The target was the FAD assembly factor SdhE from Hyphomicrobiales, possibly a single domain of it.

Target sequence: MNMRDCNVTTPADRDSTPADESRRRKLGFRCWHRGTREMDLLLGRFADANLAAMSDAEVAELERLVEAPDPELFGWIAGTRPVPANYDTPMLAAIRDFHRRHPVSGAI

Starting design, an antibody Fv with a heavy-chain and a light-chain variable domain: VH: EVQLVESGGGLVQPGGSLRLSCAASGFTISSPAMHWVRKAPGKGLEWVARIYASSGTTRYADSVKGRFTISADTSKNTAYLQMNSLRAEDTAVYYCSRSPSYFEFALEYWGQGTLVTVSS VL: DIQMTQSPSSLSASVGDRVTITCRASQDIELELAWYQEKPGKAPKLLIYSADTLQSGVPSRFSGSRSGTDFTLTISSLQPEDFATYYCQQVKWYPLTFGQGTKVEIK

Co-folded model of the target and the binder:
Amino acid sequence: MNMRDCNVTTPADRDSTPADESRRRKLGFRCWHRGTREMDLLLGRFADANLAAMSDAEVAELERLVEAPDPELFGWIAGTRPVPANYDTPMLAAIRDFHRRHPVSGAI
Amino acid sequence: EVQLVESGGGLVQPGGSLRLSCAASGFTISSPAMHWVRKAPGKGLEWVARIYASSGTTRYADSVKGRFTISADTSKNTAYLQMNSLRAEDTAVYYCSRSPSYFEFALEYWGQGTLVTVSS
Amino acid sequence: DIQMTQSPSSLSASVGDRVTITCRASQDIELELAWYQEKPGKAPKLLIYSADTLQSGVPSRFSGSRSGTDFTLTISSLQPEDFATYYCQQVKWYPLTFGQGTKVEIK
Repeated sequence: MNMRDCNVTTPADRDSTPADESRRRKLGFRCWHRGTREMDLLLGRFADANLAAMSDAEVAELERLVEAPDPELFGWIAGTRPVPANYDTPMLAAIRDFHRRHPVSGAI
Repeated sequence: EVQLVESGGGLVQPGGSLRLSCAASGFTISSPAMHWVRKAPGKGLEWVARIYASSGTTRYADSVKGRFTISADTSKNTAYLQMNSLRAEDTAVYYCSRSPSYFEFALEYWGQGTLVTVSS
Repeated sequence: DIQMTQSPSSLSASVGDRVTITCRASQDIELELAWYQEKPGKAPKLLIYSADTLQSGVPSRFSGSRSGTDFTLTISSLQPEDFATYYCQQVKWYPLTFGQGTKVEIK
């Protein structure tokens, strides 16, 4: 069951604060509410599996990455557009890897 | 205090190899992007390569692709540039540098450089 | 590759002068441009990033601006320690190309 490999976990080395929890909930909401099914699934599933365990630096990286226009971001994730240097980051690589391992069309 | 110290430069014949080291202190190289930049005699600055040590992802200038390899050892807090199949045009002072982790690729800290001379 | 064309290649100016160096990108790079100062025998030093943001510890006489693909570094009142070569660098697209440099000489 490929989709069941994704678990939400708490951050490993960090006590959460109310502001921290609010920030992460807002980011998760932004990832699920992109306006197309494809983008919702690409970002939302990734966020569900990974966001709770991210460091503050990783959260900041994801926040910046999702500011990019969805046609650009989709093209970067799919490999159909060149990636600008400032978005060619470990977070983008992690999203690509997540969807390689957990494809949306998996029936299981 | 952030410091970057390059070493490993020297004189080498065309076709030879050298490994440059960039020892970092005052920060952990696992967070920022680490870069190599070179300055050939009488020429300007040329960006060579970049690594994120946290993921191992790399990028290279076309002039060095396939010949140079950037790497990092987080346990030694050191970045490396393995230079193979060296050519005369690779003669330069090689600097390592650090940019912020993400979204700001300006090179905020630089080492003092190490000279590589490729000559028959 | 994005070409960064700097002008002038060199200039001479007196202490107190306003100095302007320009850099033109061959393609749109938005605000992803940095300025560096290089002195003989020293590594480059970051002055400006994001086209117009002053790096910490850099004197306020340095400023940057953008108009489309044209970028400008300005030194409002040149000081003796500002004798150096100045480079722009675009950081939008790989390879992260530099301009050819502008040598500023104090007369």

Nothing was tested in the laboratory: the structures, and every effect on binding reported here, are a model's predictions.

The first mutation was K92Y in the third CDR loop of the light chain (residues are numbered sequentially along each chain). Light-chain Lys92 packed against target Pro84, and its backbone formed a hydrogen bond with the backbone of target Ala85. The mutant ranked worse than the starting design, which therefore remained the working design. No reliable placement was predicted for Tyr92. The mutation replaced a flexible, positively charged chain with a bulky, neutral ring, and the lost charge may have mattered, although no target partner for it was seen.

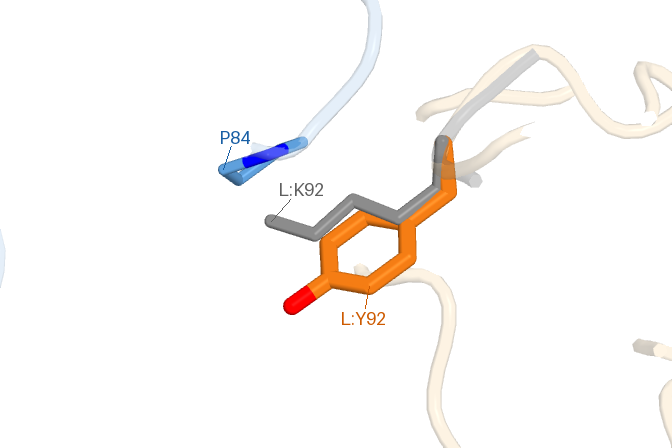
Light-chain K92Y, laid onto the earlier design's pose, with the old side chain in gray, the new one in orange and target Pro84 in blue. Dashes in these pictures mark polar contacts in a single prediction; the discussion ignores those that don't recur across predictions.

Next came W93Y, one position along the same light-chain loop. Trp93 lay against target Pro82, Val83 and Pro84, a greasy stretch of loop well suited to a broad aromatic ring. By the score the mutant was inferior, and the working design stayed as it was. The model gave no trustworthy position for Tyr93, so there were no new contacts from which to explain the result.

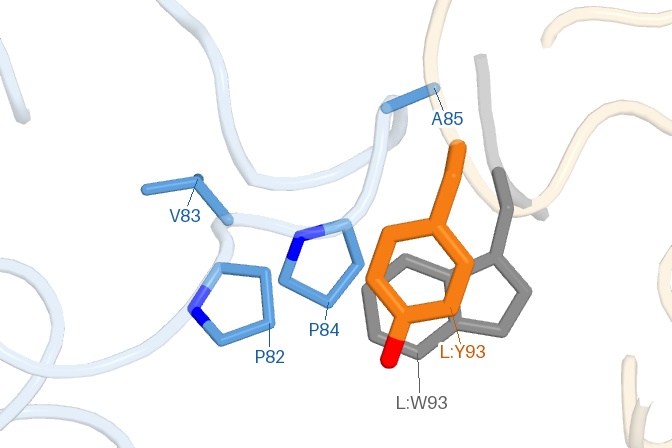
Light-chain W93Y, with target Pro82, Val83, Pro84 and Ala85 drawn.

On the heavy chain, T57Y was made in the second CDR loop. Thr57 had no lasting contact with the target, although its neighbors did: heavy-chain Tyr52 and Ser55 packed on target Pro90, and heavy-chain Arg50 and Arg59 formed salt bridges with target Asp88. This mutant ranked better and became the working design. Tyr57 was modelled with a hydrogen bond to target Asp88 and with packing against Asp88, Thr89, Pro90 and Ala93. The likely reason is that tyrosine was long enough to reach the target and offered both a ring and a hydroxyl group once there.

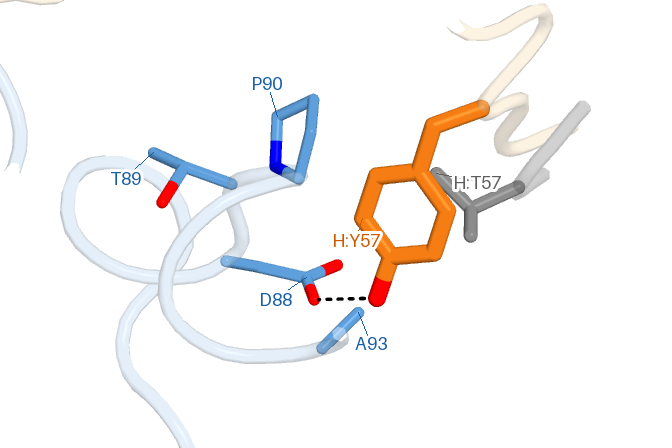
Heavy-chain T57Y, with target Asp88, Thr89, Pro90 and Ala93 drawn.

W93Y was then made again, this time in the working design that carried heavy-chain Tyr57. Light-chain Trp93 still covered target Pro82, Val83 and Pro84. The two designs ranked about level, and the mutation was not kept. Tyr93 was now placed with confidence, and it packed against the same three residues. That agreed with the near tie: either aromatic ring could apparently cover this nonpolar surface.

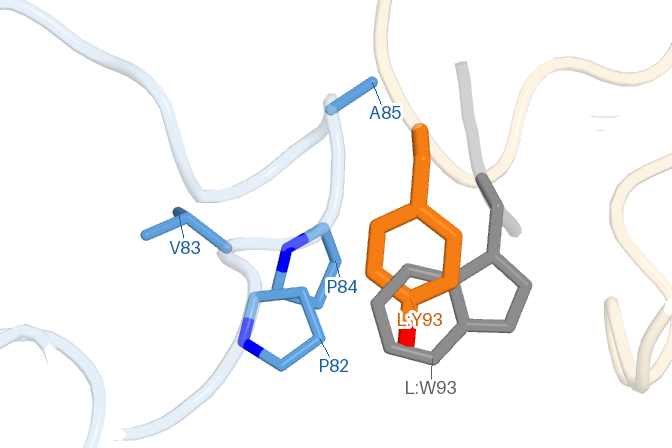
Light-chain W93Y in the design carrying heavy-chain Tyr57, with target Pro82, Val83, Pro84 and Ala85 drawn.

K92L tested a nonpolar side chain at light-chain position 92, where lysine packed on target Pro84 and its backbone was paired with that of target Ala85. The mutant ranked worse than the working design, which was retained. The predicted pose of Leu92 was too uncertain to interpret. Leucine could in principle pack on a proline, so greasiness alone was evidently not sufficient here; like tyrosine, it lacked the positive charge of lysine.

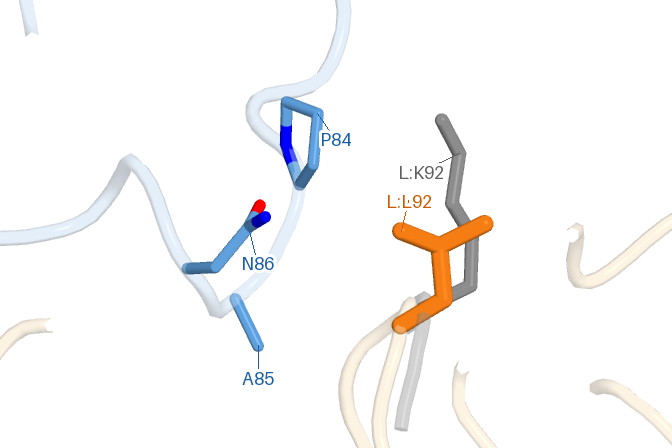
Light-chain K92L, with target Pro84, Ala85 and Asn86 drawn.

K92S put a small, polar residue at the same light-chain position, in place of the lysine that contacted target Pro84 and Ala85. It too was inferior by the score, and the working design did not change. Once more the model could not place the new residue dependably. Serine had neither the length nor the charge of lysine, and either loss might have contributed.

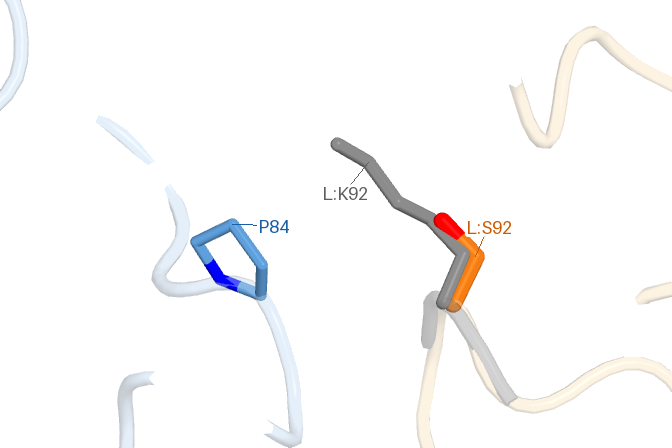
Light-chain K92S, laid onto the earlier design's pose, with target Pro84 drawn.

The third CDR loop of the heavy chain was examined with F103Y. In the working design, heavy-chain Phe103 made only marginal contact with target Arg64 and Asn86. The mutation added a hydroxyl group to the ring and left the ranking essentially unchanged, so Phe103 was kept. Tyr103 packed more definitely on target Arg64, but elsewhere heavy-chain Arg59 came close to target Arg96, which carries the same charge. The small gain and the expected repulsion may have offset each other.

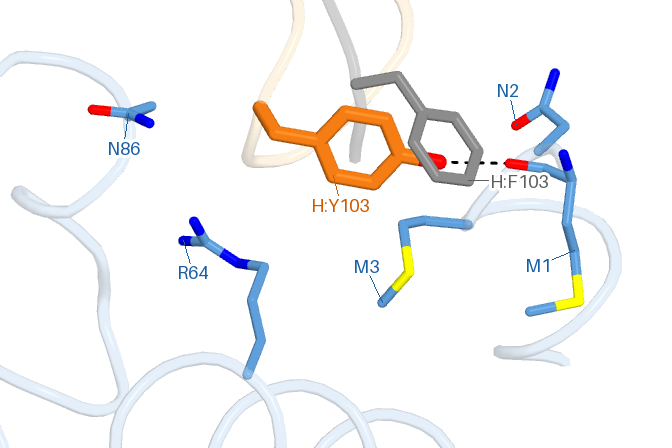
Heavy-chain F103Y, with the old binder laid onto the new pose and target Met1, Asn2, Met3, Arg64 and Asn86 drawn.

Y57F returned to the heavy-chain residue that bonded to target Asp88 and packed on Asp88, Thr89, Pro90 and Ala93. The mutation kept the aromatic ring but removed the hydroxyl group. The mutant ranked worse, and Tyr57 stayed in the working design. Phe57 had no confidently predicted position. Since phenylalanine could not supply the side-chain hydrogen bond to Asp88, the hydroxyl group probably accounted for part of tyrosine's value at this position.

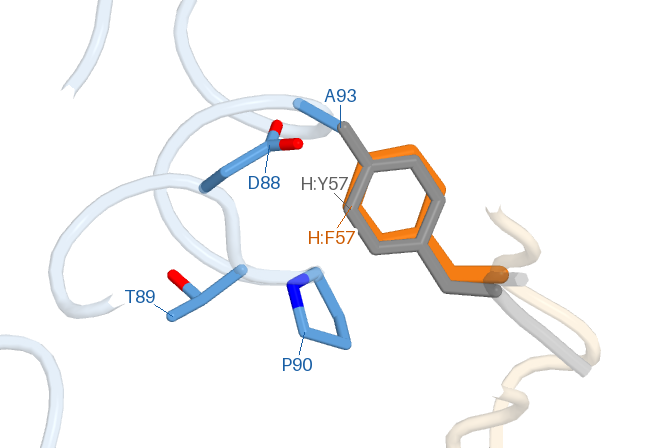
Heavy-chain Y57F, with target Asp88, Thr89, Pro90 and Ala93 drawn.

At the next light-chain position, Y94K exchanged an aromatic residue for a charged one. Tyr94 packed on target Ala85 and Asp88. The mutant was inferior by the score and was set aside. Lys94 only grazed target Ala85 and lost its contact with Asp88, while the side chain of heavy-chain Arg50 gained a hydrogen bond to the backbone of Asp88. That gain evidently did not compensate, perhaps because the flexible lysine could not replace the packing surface of the ring.

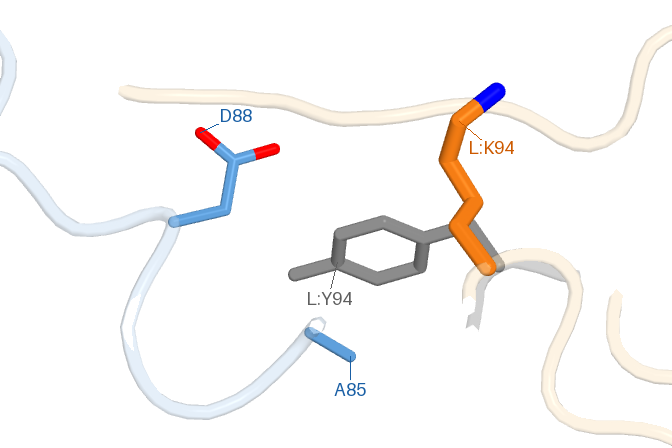
Light-chain Y94K, with target Ala85 and Asp88 drawn.

W93V replaced the large ring of light-chain Trp93, which lay over target Pro82, Val83 and Pro84, with a small branched aliphatic side chain. The mutant ranked far worse, and the working design was unchanged. No dependable pose emerged for Val93. Valine is nonpolar, as this part of the target is, but it has much less surface than tryptophan or tyrosine, and this was the likeliest cause of the drop.

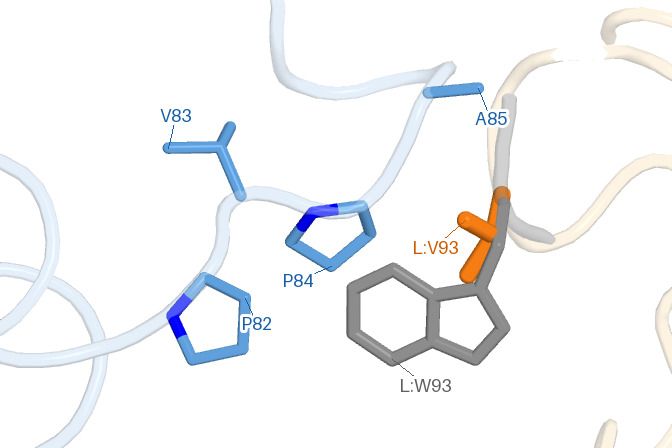
Light-chain W93V, laid onto the earlier design's pose, with target Pro82, Val83, Pro84 and Ala85 drawn.

Y94P was the second mutation at light-chain position 94, where tyrosine rested against target Ala85 and Asp88. The result was a large loss in rank, and Tyr94 was retained. The model did not arrive at a firm position for Pro94. As with lysine, the aromatic surface was gone; proline also restricts the backbone, which may have disturbed the loop.

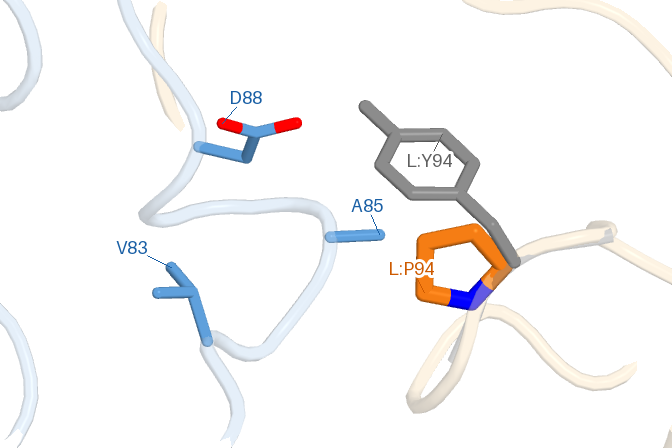
Light-chain Y94P, laid onto the earlier design's pose, with target Val83, Ala85 and Asp88 drawn.

E104S changed a heavy-chain residue in the third CDR loop that had no steady contact with the target. The mutation swapped a negatively charged side chain for a small neutral one. The mutant ranked better and became the new working design. Ser104 did not touch the target either; the new contacts were elsewhere, with the heavy-chain Arg50 side chain bonding to the backbone of target Asp88 and heavy-chain Tyr102 packing on target Arg64. Removing a negative charge may have suited a surface that included the acidic residues Glu61 and Asp88, but the contacts did not establish this.

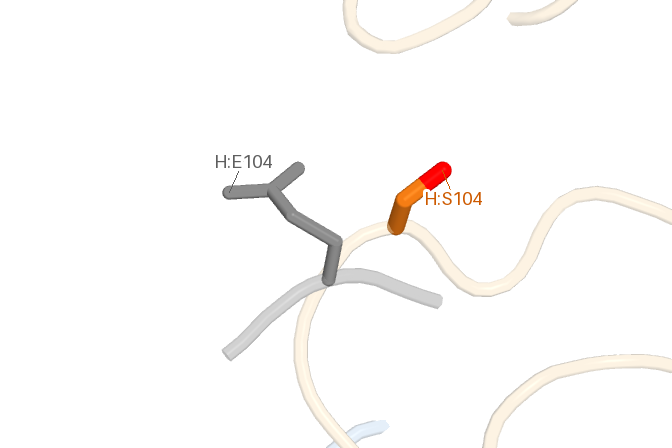
Heavy-chain E104S, with no target residue close enough to be drawn.

K92Y was repeated in the working design, which now had heavy-chain Tyr57 and Ser104. Light-chain Lys92 still packed on target Pro84 and shared a backbone hydrogen bond with Ala85. The mutant ranked far worse, and lysine was kept. As before, Tyr92 could not be placed with confidence. The two heavy-chain mutations had not made tyrosine acceptable at this position, and the loss of lysine's charge remained a possible but unproven reason.

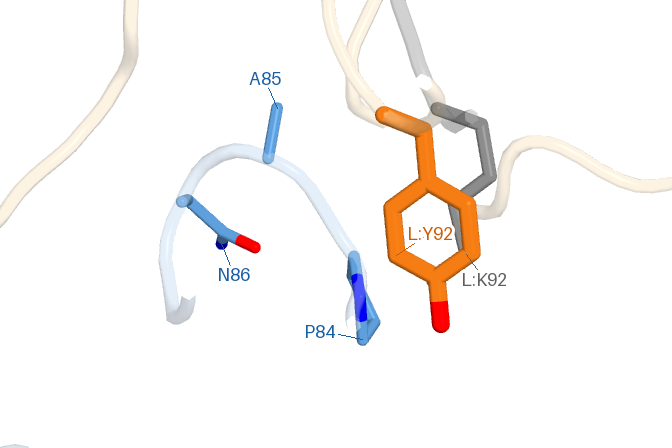
Light-chain K92Y in the design carrying heavy-chain Tyr57 and Ser104, with target Pro84, Ala85 and Asn86 drawn.

W93Y was also repeated in this design, where light-chain Trp93 packed on target Pro82, Val83 and Pro84 as it had before. This time the mutant was superior by a wide margin, and it became the working design. Tyr93 itself touched the same three residues. The additions were at heavy-chain Tyr102, which now packed on target Leu65 and made backbone hydrogen bonds to Asn86, one of them to that residue's own backbone. The smaller ring may have let the two chains settle differently on the target, but the contacts did not show how.

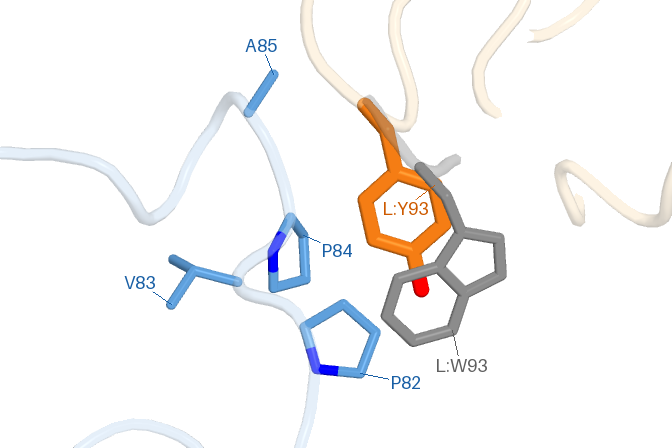
Light-chain W93Y in the design carrying heavy-chain Tyr57 and Ser104, with target Pro82, Val83, Pro84 and Ala85 drawn.

Y57I replaced heavy-chain Tyr57, with its hydrogen bond to target Asp88 and its packing on Asp88, Thr89, Pro90 and Ala93, by an aliphatic residue. The mutant ranked far worse, and the working design stood. Ile57 was left without a credible predicted pose. Isoleucine had neither the hydroxyl group nor the ring, so both of tyrosine's likely contributions were lost together.

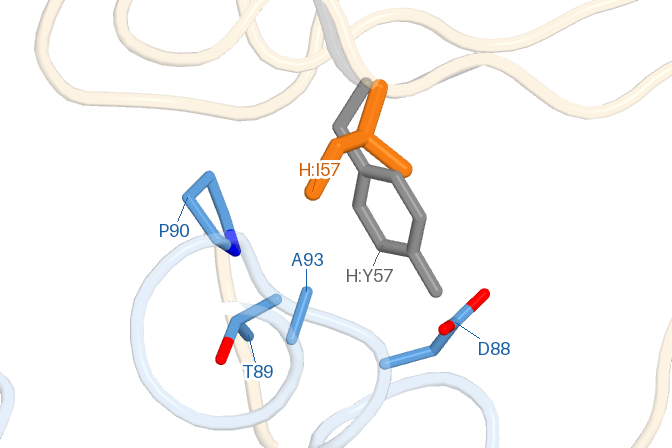
Heavy-chain Y57I, laid onto the earlier design's pose, with target Asp88, Thr89, Pro90 and Ala93 drawn.

Y102I addressed the heavy-chain residue with the most contacts. Tyr102 formed hydrogen bonds to target Glu61 and Thr89, packed on Glu61, Arg64, Leu65, Tyr87 and Thr89, and made the backbone bonds to Asn86. The mutant ranked worse and was not adopted. Ile102 kept only its packing on target Arg64. An aliphatic side chain could not form the side-chain hydrogen bonds and had no ring to spread over the neighboring residues, which plausibly explained the loss.

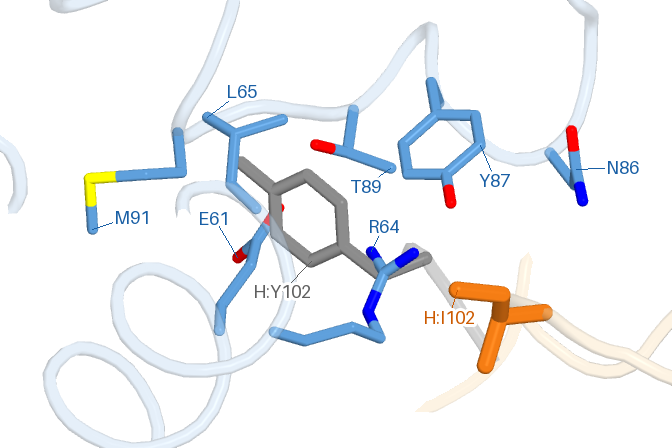
Heavy-chain Y102I, with target Glu61, Arg64, Leu65, Asn86, Tyr87, Thr89 and Met91 drawn.

The best design overall therefore carried heavy-chain T57Y + E104S and light-chain W93Y. It ranked far better than the starting design, and its predicted interface was confident.

Final design: VH: EVQLVESGGGLVQPGGSLRLSCAASGFTISSPAMHWVRKAPGKGLEWVARIYASSGYTRYADSVKGRFTISADTSKNTAYLQMNSLRAEDTAVYYCSRSPSYFSFALEYWGQGTLVTVSS VL: DIQMTQSPSSLSASVGDRVTITCRASQDIELELAWYQEKPGKAPKLLIYSADTLQSGVPSRFSGSRSGTDFTLTISSLQPEDFATYYCQQVKYYPLTFGQGTKVEIK

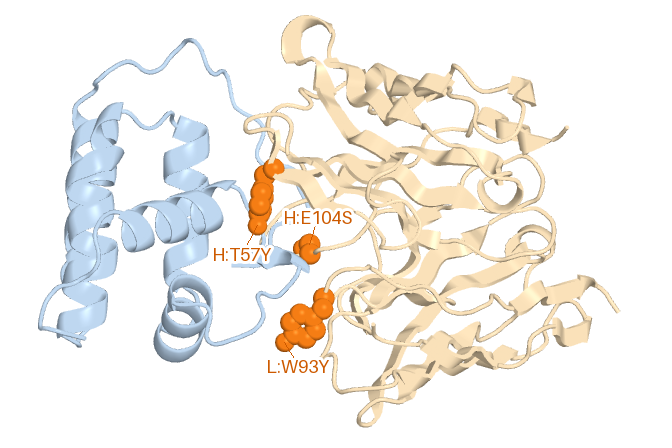
The whole final complex, with the target in pale blue, the binder in pale orange and the side chains that differ from the start as orange spheres.

Taken together, the predictions favored a binder that gripped the target loop from Pro82 to Pro90 and reached the neighboring helix at Glu61, Arg64 and Leu65. Heavy-chain position 57 called for tyrosine, with both its ring and its hydroxyl group: threonine, phenylalanine and isoleucine all ranked lower. Tyrosine was also favored at heavy-chain position 102, though only isoleucine was compared with it. Heavy-chain Arg50 and Arg59 suited the acidic Asp88, but neither was varied, so their importance was inferred from contacts alone.

On the light chain, position 92 favored lysine over tyrosine, leucine and serine, for reasons the contacts left open. Position 93 needed a large aromatic residue against Pro82, Val83 and Pro84. Whether tyrosine or tryptophan was better there depended on the rest of the design, since the same mutation ranked worse, level and far better in three successive backgrounds. Position 94 favored tyrosine over lysine and proline.

The predictions advised against small or aliphatic side chains where an aromatic one covered the target, and against giving up the hydrogen bond to Asp88. At heavy-chain position 104, serine was preferred to glutamate even though neither touched the target, while position 103 accepted phenylalanine or tyrosine about equally.